The starting design is an 84-residue minibinder that lays its fourth helix and a long loop against its target, a pentapeptide repeat-containing protein from Alphaproteobacteria.

Target: MPDLTSNCPACAALCCMALAFDAGPDFAFDKPAGLPCPNLTPDFGCQHFTHLEAAGFPGCVRYECKGAGQRVTQELFEGANWRDVPSLTRPMIAAFAAMRTVHEGLELLEAAARLGLPPSLEQERETLLEAYLPPAWTEASLAAFAASDTPAALRAFLPKLRDWV

Starting design: RLTERERLREQGHMIFSPDILEQLEIFARLNGISPEKKALIRDAILSGDYQFSPVTDPELRRELKRDLHEFIKFFLRNYLPWMQ

Predicted starting complex, target first:
């Protein structure tokens, strides 16, 4: 089971680069997806990290990647980053989106293991977990996962939990 | 095939999913869970040890298992509609 909490020091600031800001209560300015945030420091930190809400960025406090950012950076790209290697920008954005889907599913599937489900639902949960937790990810296998029916199968499984929660 | 949430994610929008540790704070406040018990439940969530193996007091361990089970139900009740 991977770490499902963010470790931003091990991440190439993927959320700050990959994700859009919509100016308003959560973000002080508009930023298009894929454009690095102007508040990024050279070491992939944020110049407002200790005062994000006061600086107009409560959305950055609320956002949680569930560990997808460091996993993409360290495991798929071996600690490389899109600033030093600009050709990695689009591959890292794609992997980050897919890994967020993986980590959201892992969180739900792990929580559901603690419900005491009947054998048929527990078997379905285990089958889904195998698809969400292969021995290793590659850029290609992660892309194939994102294009597969597996995320829809998880969504079809979750309503079956209603009588157990 | 894609939900609206999934379409927005593919377009690069920030999507704010329920956070399990934030939900634990809310649950603990609503149910009067002591700070000591909350910390032990947090450690169990982060480690995956829901048997509370480090806890030696058997009455406390039973209370923690009960509170964790109720928390898991609380978390999933809030998360399931969001995933739909």
């Amino acid at each position: 089971m991977p770490d499902l909490t963010s470790n931003c020091p091990a991440c190439a600031a993927l959320c700050c680069m990959a994700l859009a800001f919509d100016a308003g209560p959560d973000f002080a300015f508009d930023k298009p997806a894929g454009l690095p945030c102007p508040n990024l420091t050279p070491d992939f930190g944020c110049q407002h990290f200790t005062h994000l809400e006061a600086a107009g960025f409560p959305g950055c406090v609320r956002y949680e990647c569930k560990g997808a950012g460091q996993r993409v950076t360290q495991e798929l790209f071996e600690g490389a980053n899109w600033r030093d290697v600009p050709s990695l920008t689009r591959p890292m954005i794609a992997a980050f989106a897919a890994m967020r889907t993986v980590h959201e599913g892992l969180e739900l599937l792990e929580a559901a293991a603690r419900l005491g489900l009947p054998p048929s639902l527990e078997q379905e949960r285990e089958t889904l977990l195998e698809a969400y937790l292969p021995p290793a990810w590659t850029e290609a296998s992660l892309a194939a996962f994102a294009a597969s029916d597996t995320p829809a199968a998880l969504r079809a499984f979750l309503p079956k939990l209603r009588d157990w929660v | 095939r894609l939900t609206e949430r999934e379409r927005l994610r593919e377009q690069g929008h920030m999507i704010f999913s329920p956070d399990i540790l934030e939900q634990l704070e809310i649950f603990a406040r609503l149910n009067g869970i002591s700070p000591e018990k909350k910390a032990l439940i947090r450690d169990a969530i982060l480690s995956g040890d829901y048997q509370f193996s480090p806890v030696t007091d058997p009455e406390l361990r039973r209370e923690l298992k009960r509170d964790l089970h109720e928390f898991i139900k609380f978390f999933l009740r809030n998360y399931l509609p969001w995933m739909q």

On that helix, I72, F75, L76, Y79, L80 and M83 cover a largely hydrophobic target patch including L108, A111, L115 and L158. In the loop, M14 and F16 nestle against the target's F27 and Y63, while the first helix makes salt bridges to target E104 and R155.

All structures and outcomes here are computed predictions, untested by experiment. Each design is compared with the parent, the best design so far.

Problem: What does I20G do in the binder's second helix?

Solution: The swap is predicted to be very harmful. Both residues only graze target E107, but the pose shifts and binder R9 loses its salt bridge to target E104. Flexible glycine may loosen the structure that positions the interface.

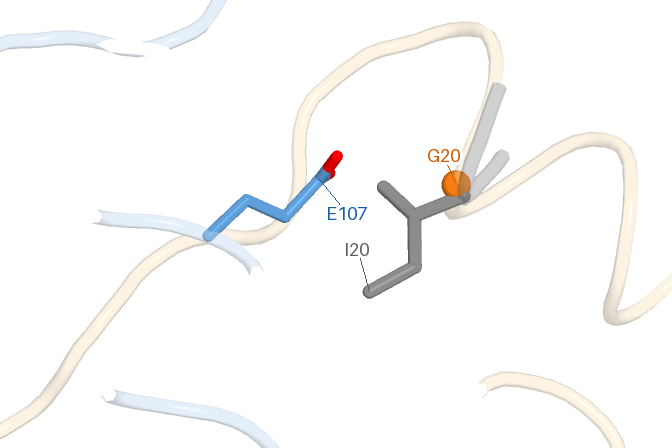
I20G beside target E107, with the old side chain gray, the new one orange and the target blue. Dashes in these pictures mark polar contacts in a single prediction; the discussion ignores those that don't recur across predictions.

Problem: How does K73Y fare on the fourth helix?

Solution: It too is predicted to be very harmful. Tyrosine keeps lysine's contact with target V165, but binder L76 loses that contact, and binder H69 loses its hydrogen bond to the target's R114 backbone. The bulky ring may unseat the helix.

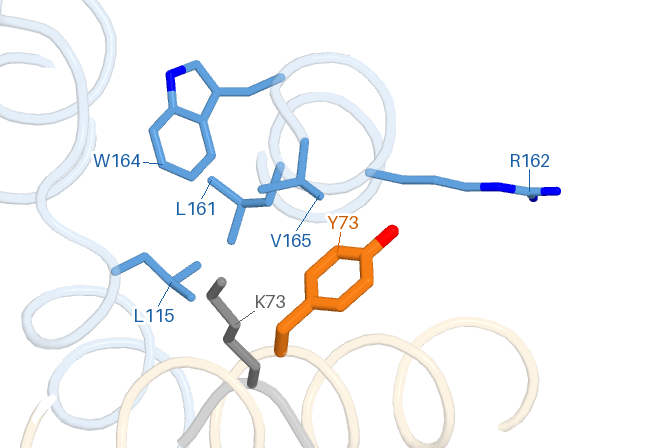
K73Y with target L115, W164 and V165.

Problem: What about a smaller residue there, K73T?

Solution: The prediction is harmful, though less severely. Threonine still touches target V165, so that contact doesn't explain the drop. Its branched side chain may suit a helix less well than lysine's.

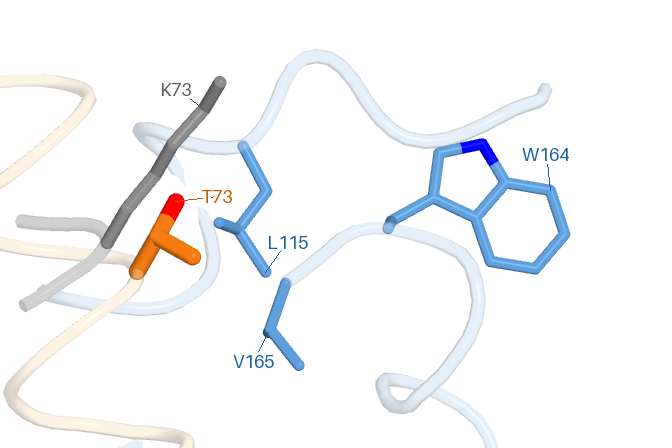
K73T near target L115, W164 and V165.

Problem: What happens with F16H in the binder's loop?

Solution: This swap is predicted to be helpful, and the design becomes the parent. Phenylalanine touches target F27, G59, R62 and Y63, whereas histidine keeps only R62. Nearby, however, binder H13 gains contact with target A20 and a hydrogen bond to target D22, which may outweigh the lost packing.

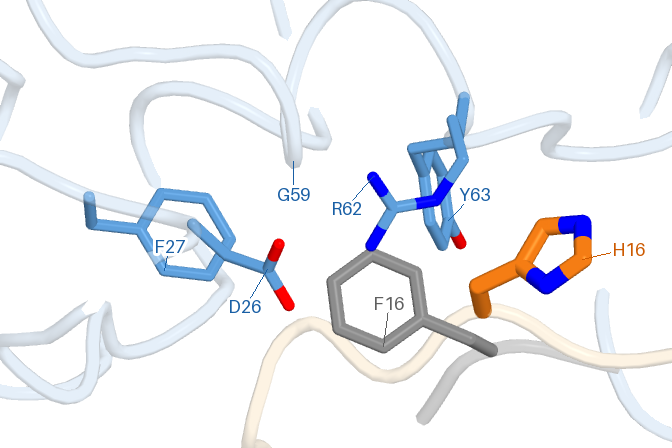
F16H among target F27, G59, R62 and Y63.

Problem: How do two swaps, Y50R+Y79H, work together?

Solution: The pair is predicted to be helpful, and both are carried forward. At loop position 50, arginine trades a hydrogen bond to target E110 for one to the target's A113 backbone, still resting against R114. On the fourth helix, H79 touches target L108 just as tyrosine does. Neither swap can be credited alone.

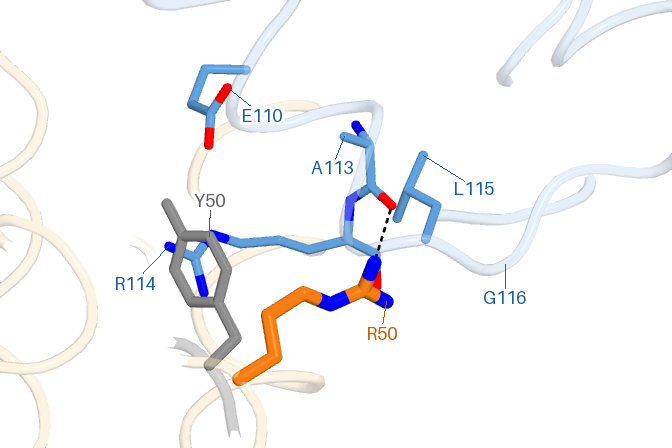
Y50R with target E110, A113 and R114.

Problem: Does removing a charge from the second helix with E22Q matter?

Solution: It is predicted to be harmless, with no gain, so the parent stays. Glutamate only brushes target R62, while glutamine hydrogen-bonds to its backbone. That bond may do little more than replace one to water.

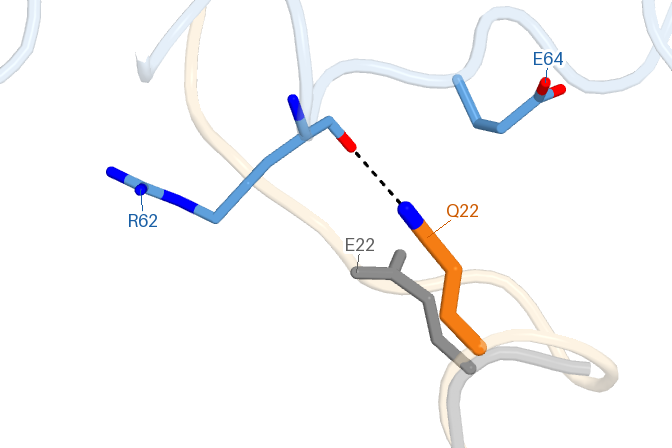
E22Q near target R62 and E64.

Problem: What follows from M14H in the long loop?

Solution: A very harmful effect is predicted. Histidine keeps the backbone hydrogen bond to target A20 and contacts with target L19, F21, F27 and Y63, but loses C15 and C60. This hydrophobic pocket probably suits flexible methionine better than a rigid, polar ring.

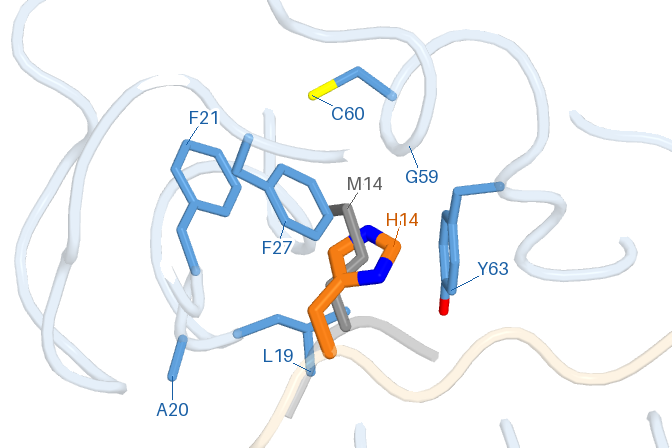
M14H among target L19, F21, F27, C60 and Y63.

Problem: What if R50E reverses the charge at binder position 50?

Solution: The reversal is predicted to be harmless, and the parent keeps arginine. Glutamate gives up the contacts with target A113 but forms a salt bridge to target R114, plausibly an even trade.

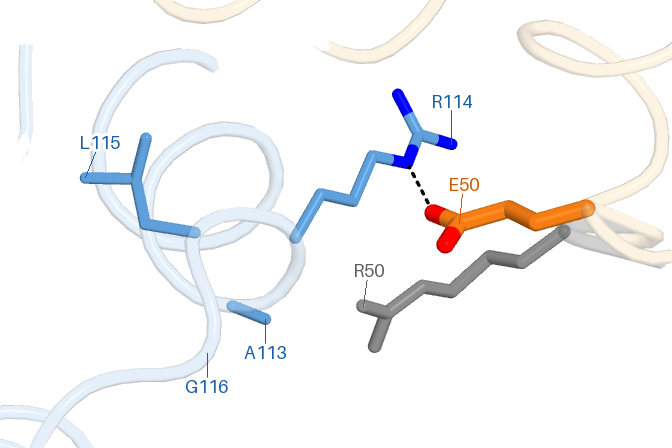
R50E beside target A113 and R114.

Problem: How does P81E, late in the fourth helix, affect the design?

Solution: It is predicted to be helpful and joins the parent. Proline touches target P159, while glutamate has no lasting target contact. Elsewhere, salt bridges form from binder E6 to target R155 and from binder D19 to target K66. Removing proline, which interrupts helical hydrogen bonding, may let the binder settle better.

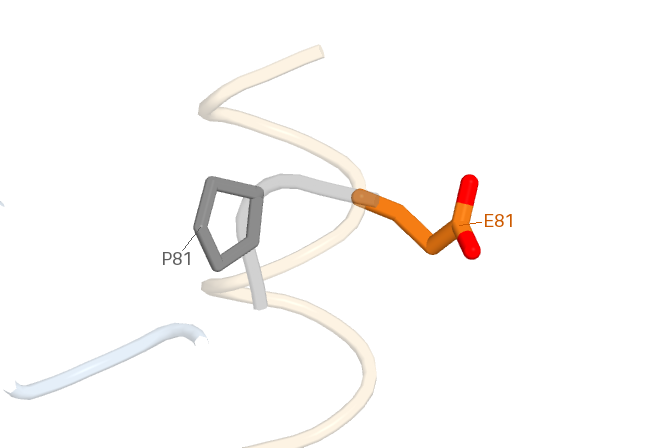
P81E, with the old binder laid onto the new pose and no target residue close enough to draw.

Problem: What does a positive charge in the loop, H13K, bring?

Solution: The swap is predicted to be harmful. Lysine turns histidine's hydrogen bond with target D22 into a salt bridge, but loses contact with target A20. Binder M14 also loses its backbone bond to A20 and its contact with target C15, suggesting that the new pairing disturbs the loop's fit.

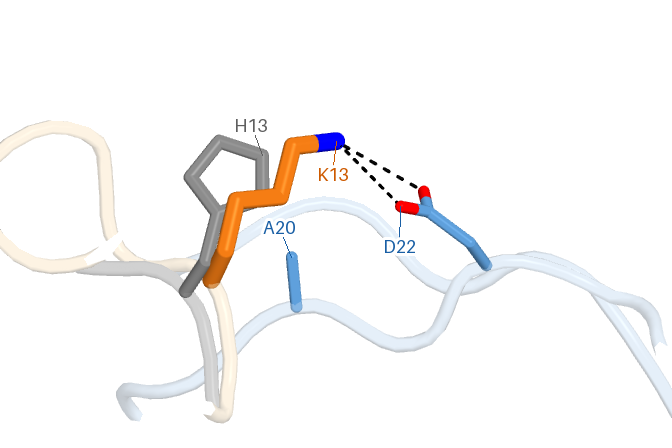
H13K with target A20 and D22.

Problem: What happens when H16F+H79Y restores two starting residues?

Solution: Together they are predicted to be harmless, leaving the parent in place. Phenylalanine regains target G59 and Y63, and tyrosine adds target L158, while binder H13 loses packing against target D22. More aromatic contact brings no net gain here, and the earlier benefit of H16 may depend on context.

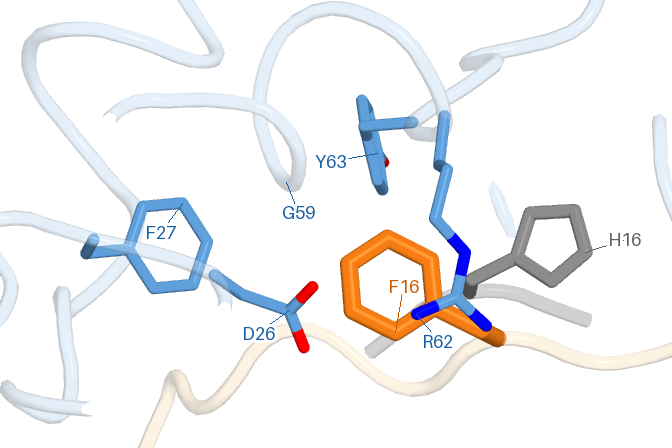
H16F among target F27, G59, R62 and Y63.

Problem: Does R1S at the binder's tip change anything?

Solution: Essentially no change is predicted, and the parent stands. Both residues hydrogen-bond to target R155 through their backbone, which probably makes the side chain unimportant.

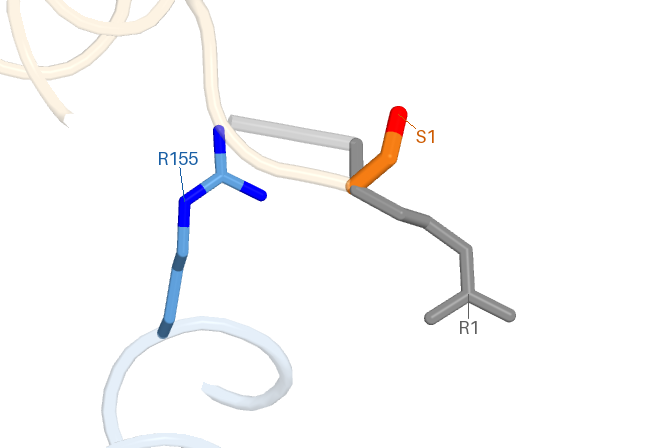
R1S beside target R155.

Problem: How does the loop respond to D19N?

Solution: This swap is predicted to be harmless and is not kept. Asparagine still touches target E64, but sheds both a salt bridge to target K66 and a likely repulsion from target E107. The two effects may cancel.

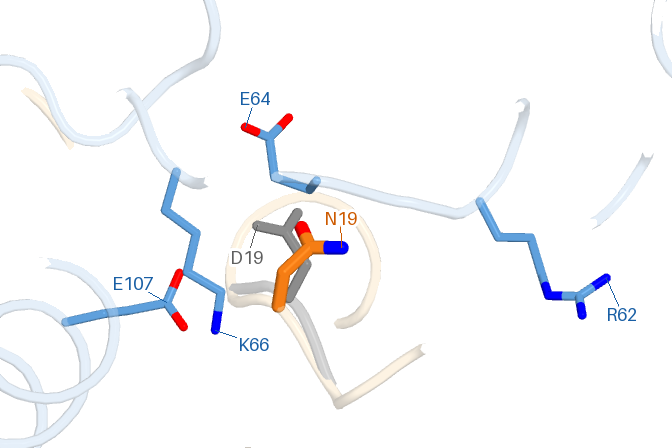
D19N with target E64, K66 and E107.

Problem: What does H79Y do by itself?

Solution: The prediction is level with the parent, so histidine stays. Tyrosine keeps target L108, reaches target L158 and hydrogen-bonds to target E104. The contacts don't explain why these additions bring no gain.

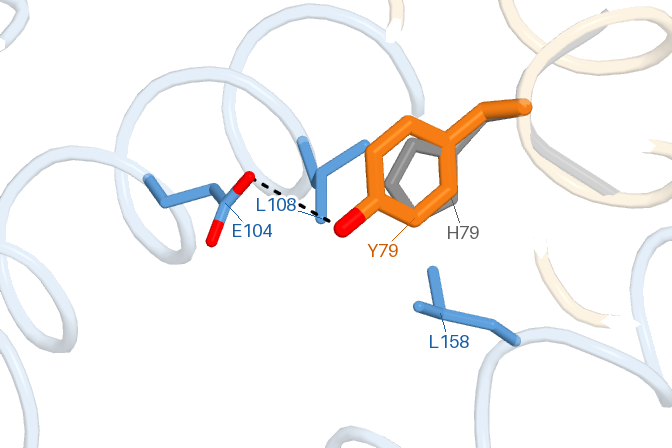
H79Y with target E104, L108 and L158.

Problem: And what about restoring the other tyrosine with R50Y?

Solution: It is likewise predicted to be harmless, and the parent is unchanged. The hydrogen bond moves from the target's A113 backbone back to its E110, while contact with target R114 persists. Either half of Y50R+Y79H can thus be undone in this parent, leaving the source of that pair's benefit unresolved.

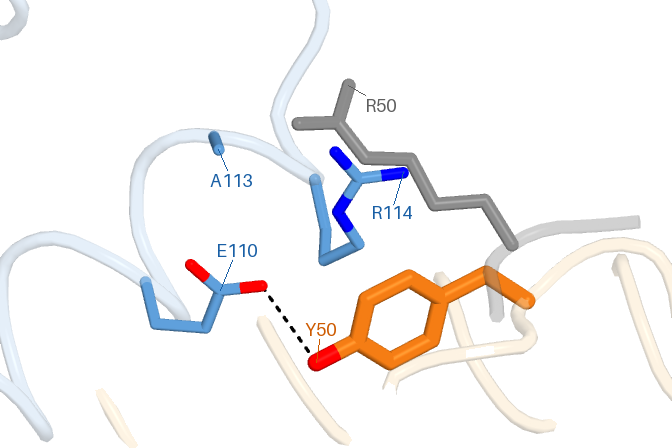
R50Y near target E110, A113 and R114.

The best design carries F16H+Y50R+Y79H+P81E. It is predicted to be far better than the start, with a confidently modelled interface.

Final design: RLTERERLREQGHMIHSPDILEQLEIFARLNGISPEKKALIRDAILSGDRQFSPVTDPELRRELKRDLHEFIKFFLRNHLEWMQ

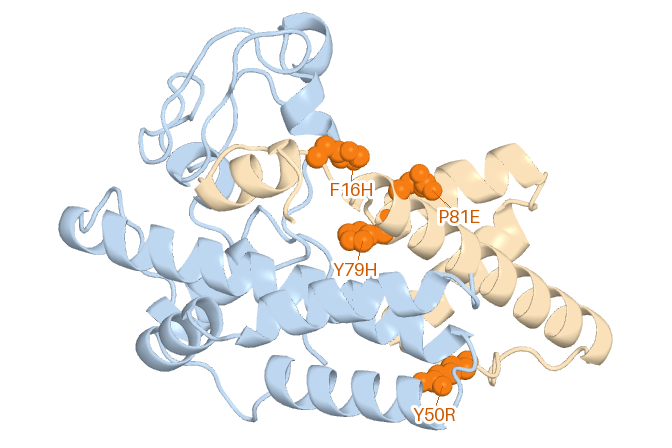
The final complex, with the target pale blue, the binder pale orange and side chains that differ from the start as orange spheres.

Against this target, the predictions favor two hydrophobic anchors. One is a flexible, nonpolar M14 in the pocket formed by target C15, L19, F21, F27, C60 and Y63, supported by backbone bonds to target A20 and by binder H13 against target D22. The other, inferred from contacts alone, is the helical face of I72, F75, L76, L80 and M83 over target L108, A111, L115 and L158.

Around those anchors, the predictions favor isoleucine over glycine at binder position 20, lysine at 73, and glutamate over proline at 81. Histidine or a larger aromatic ring serves at 16 and 79, and position 50 accepts varied side chains that lie against target R114. Binder positions 1, 19 and 22 tolerate the neutral polar residues tried. The swaps to avoid are those that appear to unsettle the anchors: histidine at 14, lysine at 13, glycine at 20, and tyrosine or threonine at 73.